Tuning a nanobody against a bacterial DUF302 domain-containing protein

Target sequence: MLAGLFHWYSPYDVAQTARQLEDALKVQGFTIFTHFDHSRAAQEVGYQMLPTVVLVFGNPKGGTPLMLAAPTLAIDLPSKILIRQDKNLTVEVFFNTMAYLKERHHLINMDKEVIDFDQKVREIIRSSLRPHHRCV

Starting nanobody, numbered sequentially rather than by an antibody scheme: QVQLVESGGGLVQAGGSLRLSCGASGTSLIILMMGWYRQASGKQRELVASIFDDGRTNYADSVKGRFTISRDNAKNTVYLQMNSLKPEDTAVYYCKALINGENDSAEYWGQGTQVTVSS

The two are predicted to dock like this:
Amino acid sequence: MLAGLFHWYSPYDVAQTARQLEDALKVQGFTIFTHFDHSRAAQEVGYQMLPTVVLVFGNPKGGTPLMLAAPTLAIDLPSKILIRQDKNLTVEVFFNTMAYLKERHHLINMDKEVIDFDQKVREIIRSSLRPHHRCV
Amino acid sequence: QVQLVESGGGLVQAGGSLRLSCGASGTSLIILMMGWYRQASGKQRELVASIFDDGRTNYADSVKGRFTISRDNAKNTVYLQMNSLKPEDTAVYYCKALINGENDSAEYWGQGTQVTVSS
Repeated sequence: MLAGLFHWYSPYDVAQTARQLEDALKVQGFTIFTHFDHSRAAQEVGYQMLPTVVLVFGNPKGGTPLMLAAPTLAIDLPSKILIRQDKNLTVEVFFNTMAYLKERHHLINMDKEVIDFDQKVREIIRSSLRPHHRCV
Repeated sequence: QVQLVESGGGLVQAGGSLRLSCGASGTSLIILMMGWYRQASGKQRELVASIFDDGRTNYADSVKGRFTISRDNAKNTVYLQMNSLKPEDTAVYYCKALINGENDSAEYWGQGTQVTVSS
């Protein structure tokens, strides 16, 4: 477990996982600012990298109060989700939590806002990855 | 907690077949993926085959066409049918399961079952 990252497995490939997360984030009011396709960038400079995409998302309504309270947060925002395939063909999803960024930038207050943001993003991700319970 | 129990290993002649089973217990959550990995003496553990809860499968190139993974969701059990076995298939075979939690995920491993293929 890496500090500041939530982690899940996806049953879908990287491209489909990214599309589903992007769509779910948009439905929940987030803007998708960009993707970074690291494996395509790696190939353009002569390296092989298993599929690796970073989604960059957020909204100014939530992010602006945090940056006003701790201006250095601007270097780490908007929020990011990493979607990657490992050598075992397993697809992983990581979320760079606001709770971790709050600690890094010494944001003293706004605990509820940070907790609520991370919980909302967590639920969007979990729902998109089909976390169904099975009756015994 | 979550326990994985493998069975079905043993000694078999080259060209023969074995069927491995792995049952999972101790969870009411959906097991996202179950799979088989193997580790030959002195080598790193490698993926053999995996199967997701919806039936999608993956195979290592070295076993395609010879091994078949299947899953019984009602029993939380995964099977590996191994046909046309070769001496290089000799290894300890480990069952793996992936389960997503609230903030993190967990992987679970069985204790392994030995498969030995004699020439």

None of these binders was made or tested, so every structure and binding effect described is a prediction.

Problem: Ser105, in the binder's CDR3 loop, rests against target His7 and Tyr9. What does S105G do?

Solution: The mutant is predicted to bind better and becomes the reference, the design on which further replacements are made and judged. Gly105 and binder Asp104 both gain backbone-to-backbone hydrogen bonds with target His7. Glycine's flexibility probably lets the loop line up along this target strand.

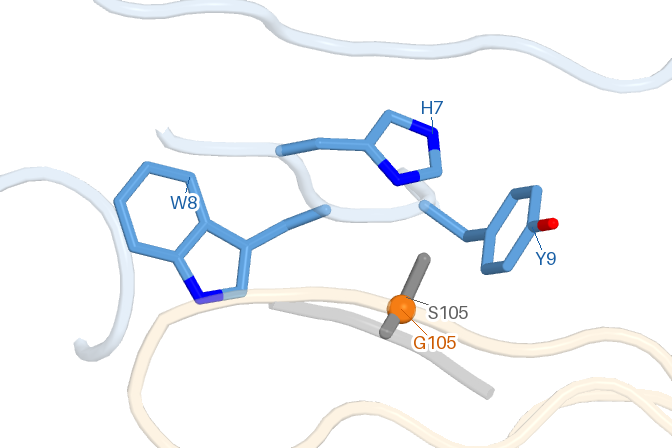
S105G beside target His7, Trp8 and Tyr9, with the old side chain in gray, the new in orange and target residues in blue. In every panel, a dashed line is a polar contact in that particular model; the description keeps to bonds found in a majority of the models.

Problem: Binder Glu107, in CDR3, only grazes target Tyr9. How does E107Y fare?

Solution: It is predicted to bind worse. The new ring makes no more of Tyr9 than glutamate did. A few contacts appear elsewhere, but binder Phe52 leaves target Pro11 and binder Gly101 loses its hydrogen bond to target Trp8, suggesting an unfavorable shift in the fit.

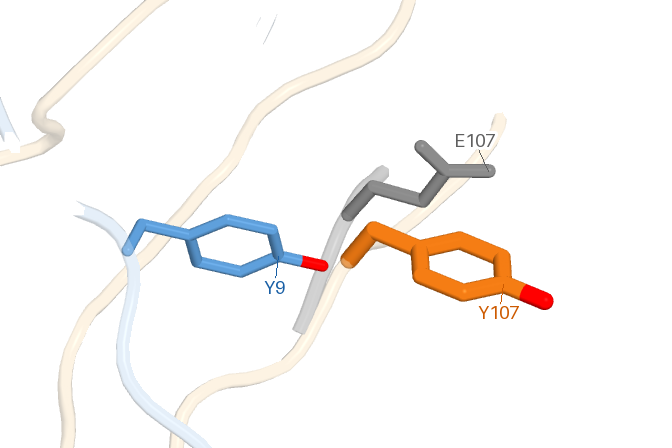
E107Y near target Tyr9.

Problem: Phe52, in the binder's CDR2, lies against target Pro11. What follows from F52K?

Solution: Predicted binding is about the same, so the reference stays. Lysine hydrogen-bonds to the Pro11 backbone. New contacts with target Asn88 and Pro131 may offset the losses, which include the bonds from binder Gly101 and Glu102 to target Trp8.

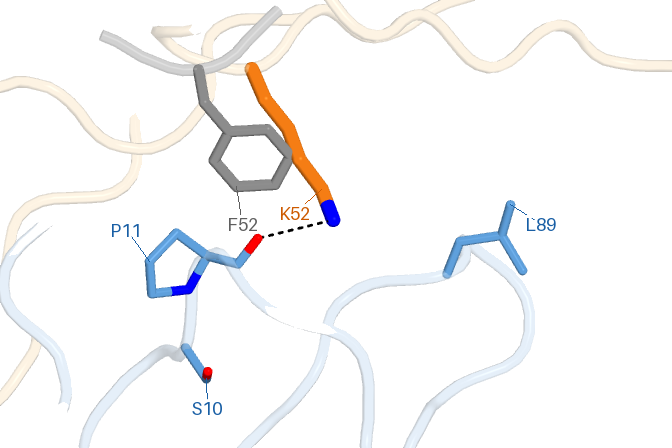
F52K with target Ser10, Pro11 and Leu89.

Problem: Binder Asp54, in CDR2, hardly reaches target His132, while binder Asp104 pairs with the backbone of target His7. What happens with D54V+D104Q?

Solution: This mutant is predicted to bind better, and both replacements enter the reference. Val54 settles against target Pro11 and Tyr12, whose rings suit a nonpolar partner. Gln104 keeps the backbone pairing, adds a hydrogen bond to His7 and lies against it and target Met1. Either replacement, or both, could supply the gain.

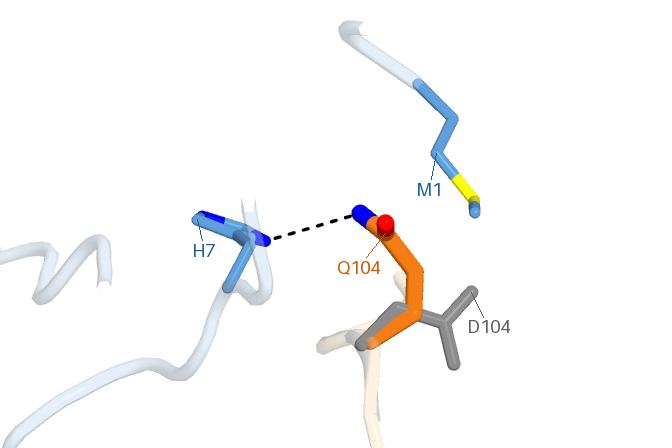
D104Q with target Met1 and His7.

Problem: Ile31, in the binder's CDR1, has no lasting contact with the target. Does I31P matter?

Solution: Yes, the mutant is predicted to bind worse. Proline makes no steady contact either, so the contacts offer no explanation, though the loop's shape may be affected.

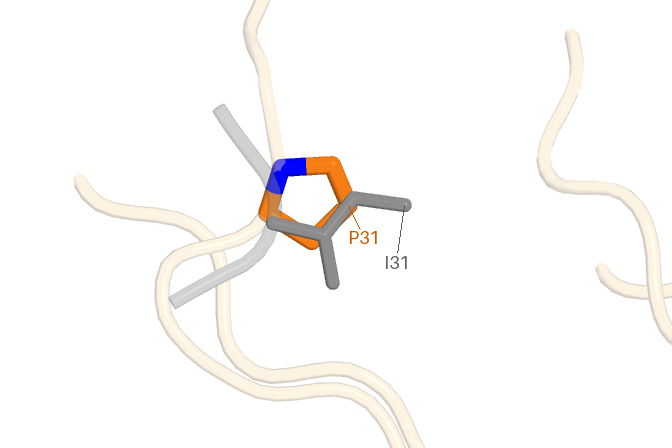
I31P, with no target residue close enough to draw.

Problem: Binder Leu32, in CDR1, covers target Tyr9, Ser10 and Pro11. Binder Asn100, in CDR3, touches target Trp8 and Tyr9 and hydrogen-bonds to the latter's backbone. What does L32I+N100D do?

Solution: The pair is predicted to bind far worse. Asp100 retains those contacts and adds a salt bridge to target Arg130, but Ile32 holds only Pro11, and binder Gln104 loses its backbone pairing with target His7. Poorer packing or the cost of burying a charge could be responsible.

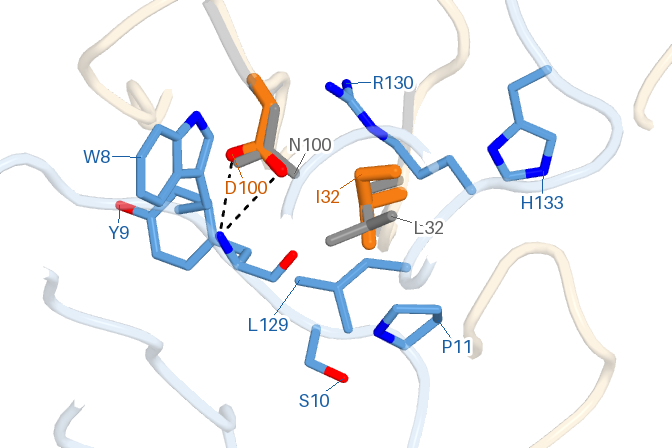
L32I+N100D among target residues including Trp8, Tyr9, Pro11 and Arg130.

Problem: Binder Gln104 touches target Met1 and hydrogen-bonds with target His7. How does Q104Y compare?

Solution: Predicted binding hardly changes, and glutamine stays. Tyrosine gives up His7 but lies against target Met1 and Phe6, while binder Gly101 gains a hydrogen bond to target Arg126. Aromatic packing may make up for the lost bonds.

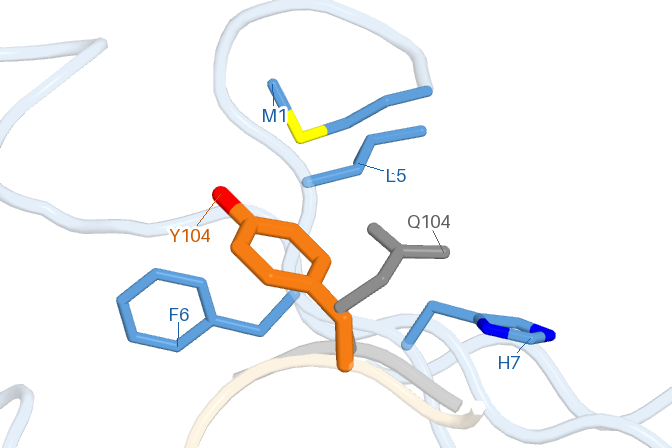
Q104Y with target Met1, Leu5, Phe6 and His7.

Problem: Binder Glu102, in CDR3, forms a salt bridge with target Arg122, and its backbone bonds to target Trp8. What is the effect of E102H?

Solution: The mutant is predicted to bind about as well as the reference, which stands. Histidine keeps the Trp8 bond and hydrogen-bonds to target Arg122 and Arg126, so a negative charge seems unnecessary here.

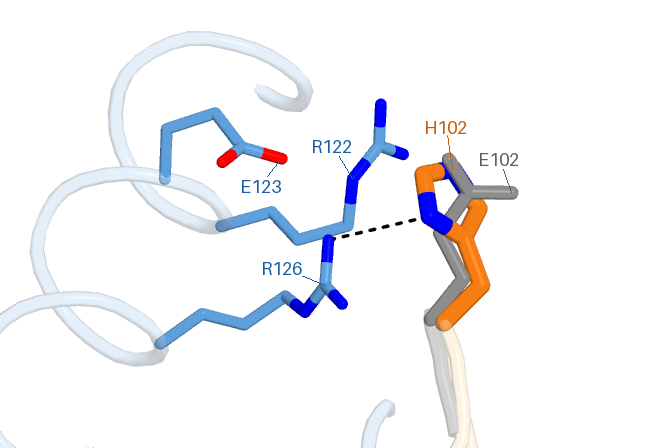
E102H with target Arg122, Glu123 and Arg126.

Problem: Leu98, in the binder's CDR3, leans on target Tyr9. What about L98E?

Solution: Glutamate here is predicted to bind worse. It still meets Tyr9 and adds a hydrogen bond to target Thr90, but binder Val54 leaves target Pro11, and binder Gly101 and Glu102 lose their bonds to target Trp8. A charge beside the aromatic ring may suit less well than leucine and unsettle the fit.

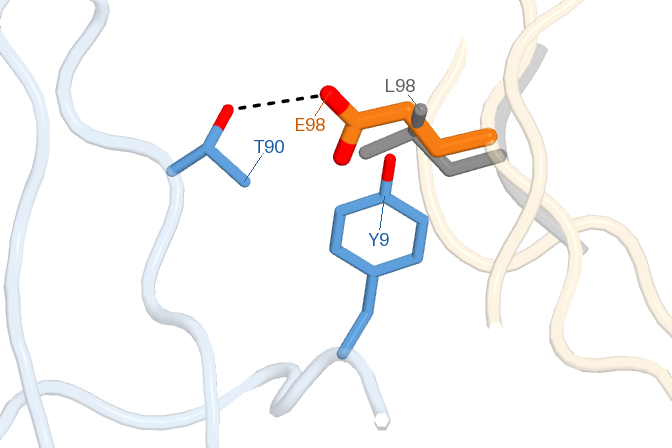
L98E with target Tyr9 and Thr90.

Problem: Binder Asn103, in CDR3, touches target Phe6, pairs backbones with target His7 and hydrogen-bonds to target Arg122. How does N103P fare?

Solution: It is predicted to bind far worse. Those contacts give way to a bond from the proline backbone to target Arg126, and the two preceding residues lose their bonds to target Trp8. Proline is rigid and lacks a backbone NH, which probably spoils the loop's alignment with the strand.

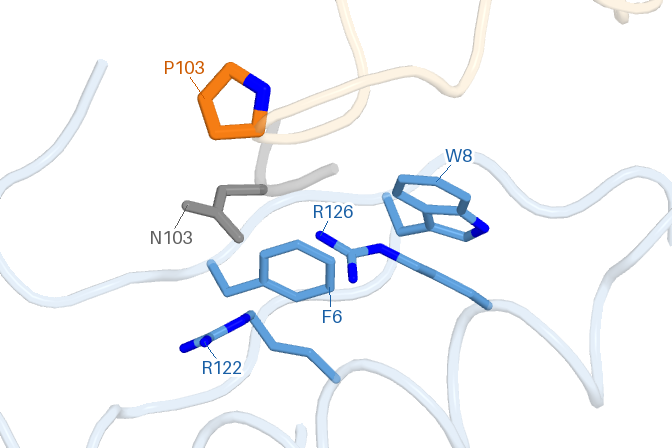
N103P with target Phe6, Trp8, Arg122 and Arg126.

Problem: Binder Phe52 sits on target Pro11, and binder Gln104 engages target Met1 and His7. What comes of F52L+Q104D?

Solution: The result is a mutant predicted to bind far worse. Leu52 still meets Pro11, but binder Val54 and Arg56 let go of it, and Asp104 keeps only Met1. Both loops appear to loosen. Aspartate at 104 paired with His7 in an earlier reference, so it cannot simply be blamed alone.

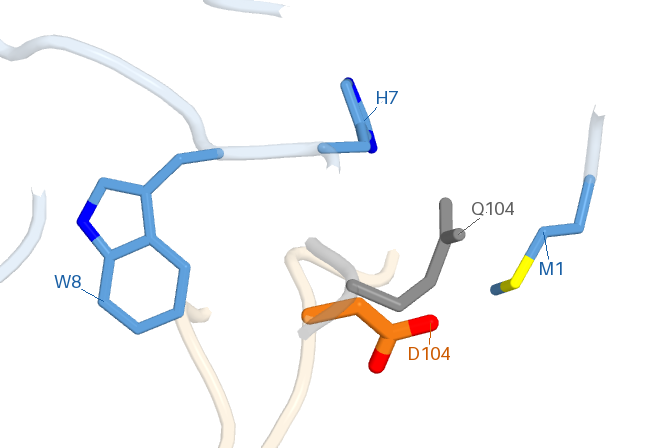
Q104D with target Met1, His7 and Trp8.

Problem: Alongside binder Gln104, with its hold on target Met1 and His7, binder Ala106 just brushes target Tyr9. What does Q104G+A106S do?

Solution: This pair is predicted to bind worse. Ser106 adds no contact, Gly104 only skims target Phe6, His7 and Trp8, and binder Gly101 and Glu102 lose their Trp8 bonds. The missing side chain at 104 is a plausible cause, though its effect is not isolated.

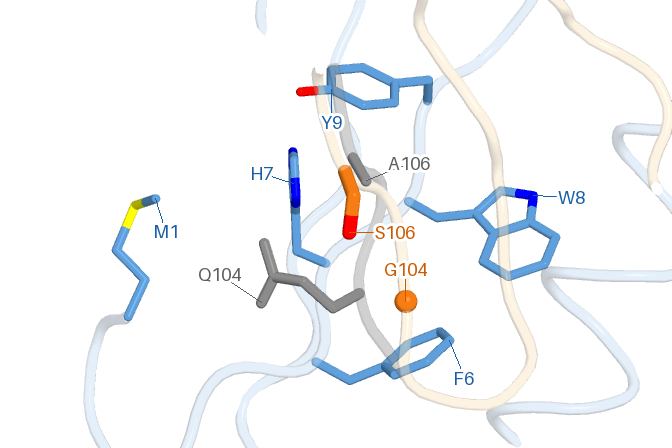
Q104G+A106S with target Met1 and Phe6 through Tyr9.

Problem: The backbone of binder Gly101 bonds to target Trp8, near where binder Gln104 meets target Met1 and His7. What happens with G101V+Q104V?

Solution: The mutant is predicted to bind far worse, and it cannot be placed reliably on the target. Branched valines might crowd the strand or restrict the loop, but there are no dependable contacts to confirm this.

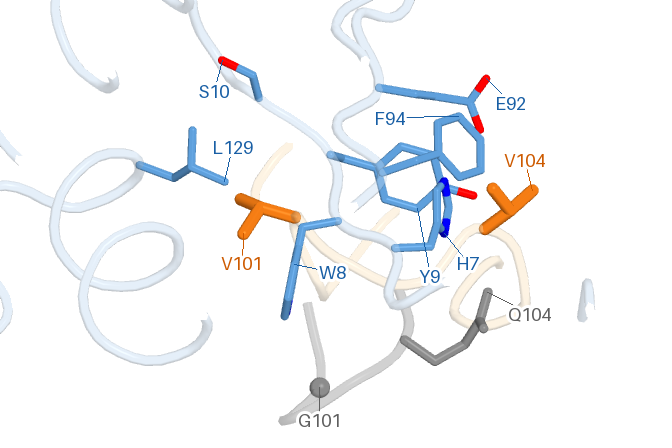
G101V+Q104V laid onto the reference's pose, with target residues including His7, Trp8 and Tyr9.

Problem: Binder Ile31 has no steady partner, and binder Glu107 only skims target Tyr9. How does I31T+E107D compare?

Solution: It is predicted to bind far worse, although contacts at both positions are unchanged. Binder Glu102 loses its bond to target Trp8 and its salt bridge with target Arg122, while it and binder Asn103 gain bonds to target Arg126. The harm seems indirect, perhaps through a shift of CDR3.

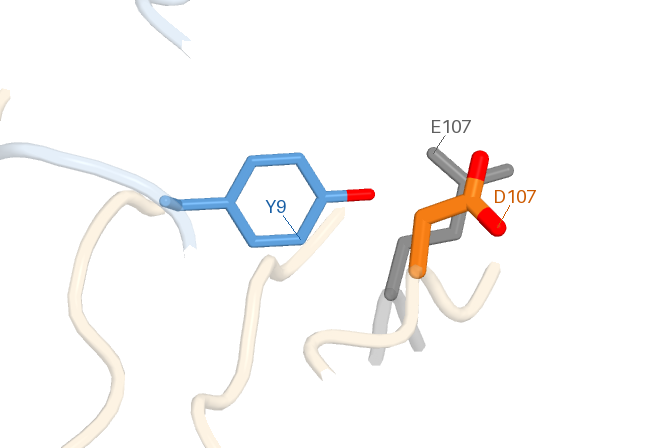
E107D near target Tyr9.

Problem: Ala106, in the binder's CDR3, has only glancing contact with target Tyr9. What does A106R bring?

Solution: Predicted binding stays level, and alanine is retained. Arginine engages Tyr9 no more closely, suggesting that this side chain lies largely outside the interface.

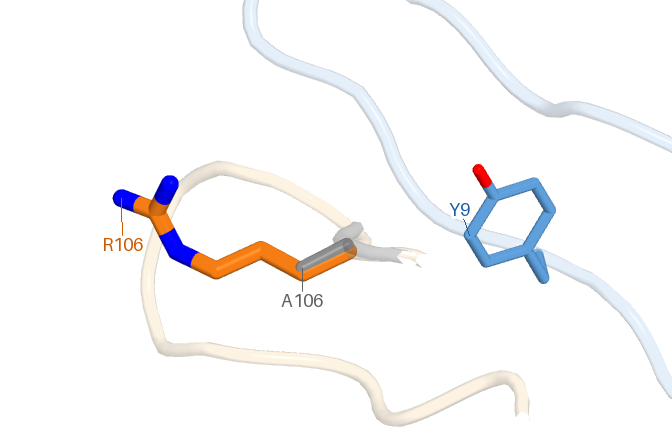
A106R near target Tyr9.

Problem: Binder Leu32 lies across target Tyr9, Ser10 and Pro11. What is the effect of L32V?

Solution: The mutant is predicted to bind better and becomes the reference. Valine keeps Tyr9 and Pro11 but drops Ser10. No new contact explains the gain, though the shorter side chain may fit with less strain.

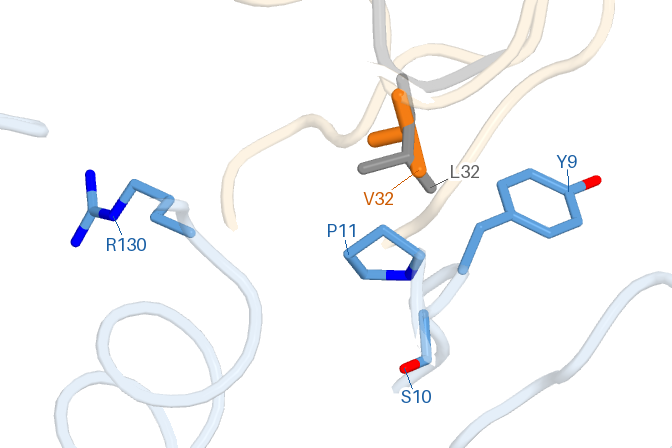
L32V with target Tyr9, Ser10, Pro11 and Arg130.

Problem: Binder Arg56, in CDR2, hydrogen-bonds to the backbone of target Pro11 and rests on target Tyr12. Binder Asn100 bonds to the backbone of target Tyr9 and touches target Trp8. What follows from R56M+N100S?

Solution: This mutant is predicted to bind far worse, with no trustworthy model of the complex. Methionine cannot donate arginine's hydrogen bond, and serine is shorter than asparagine, so either or both holds on the target backbone may fail.

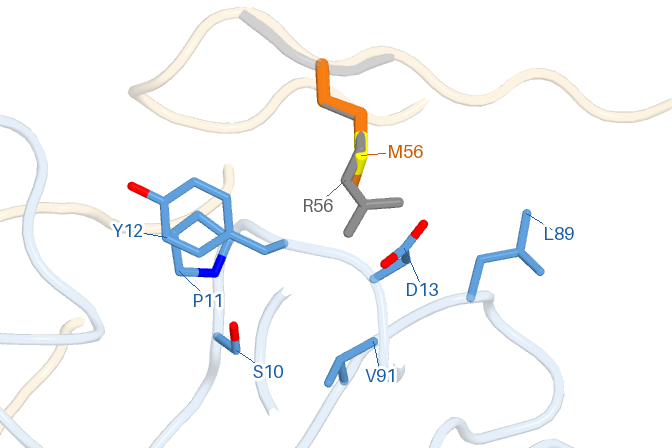
R56M laid onto the reference's pose, with target residues including Pro11, Tyr12 and Asp13.

Problem: Asp53, in the binder's CDR2, sits against target Pro131. How does D53A fare?

Solution: Predicted binding is essentially unchanged, and aspartate stays. Alanine also reaches Pro131, so that contact apparently needs no charge. Gains elsewhere, including a hydrogen bond from binder Tyr37 to target Asn88, may balance a bond lost between binder Gly105 and target His7.

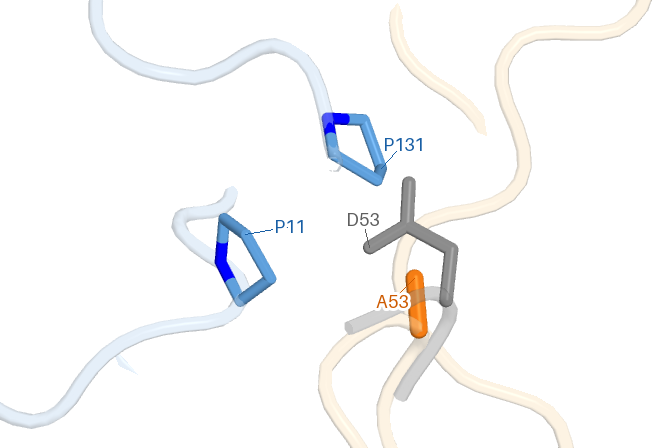
D53A with target Pro11 and Pro131.

The best design overall carries L32V+D54V+D104Q+S105G and is predicted to bind far better than the starting nanobody.

Final sequence: QVQLVESGGGLVQAGGSLRLSCGASGTSLIIVMMGWYRQASGKQRELVASIFDVGRTNYADSVKGRFTISRDNAKNTVYLQMNSLKPEDTAVYYCKALINGENQGAEYWGQGTQVTVSS

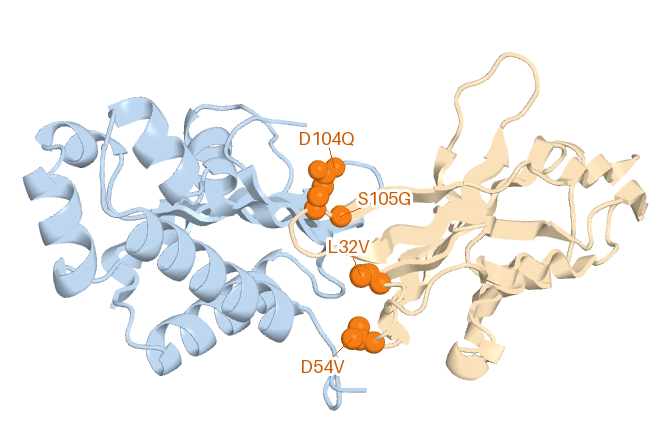
The whole final complex, with the target in pale blue, the binder in pale orange and side chains that differ from the start as orange spheres.

The predictions favor a binder whose CDR3 hydrogen-bonds along the target strand from Phe6 to Tyr9. Glycine suits binder position 105, with Asn100, Gly101 and Asn103 retained. Position 104 takes glutamine or tyrosine, which reach both target Met1 and the strand, and position 102 takes a polar partner for target Arg122, whether glutamate or histidine.

Around target Tyr9, Pro11 and Tyr12, they favor nonpolar binder side chains: valine at 32, leucine at 98 and possibly valine at 54, with Arg56 bonding to the target backbone. Binder position 52 accepts phenylalanine or lysine, and 53 and 106 tolerate the replacements tried.

They disfavor proline at binder positions 31 and 103, glutamate at 98 and tyrosine at 107. Paired replacements involving Arg56, Asn100 or Gly101, or shortening Gln104, also fare poorly, though individual blame is uncertain. Even Ile31 and Glu107, which scarcely meet the target, look safest left alone.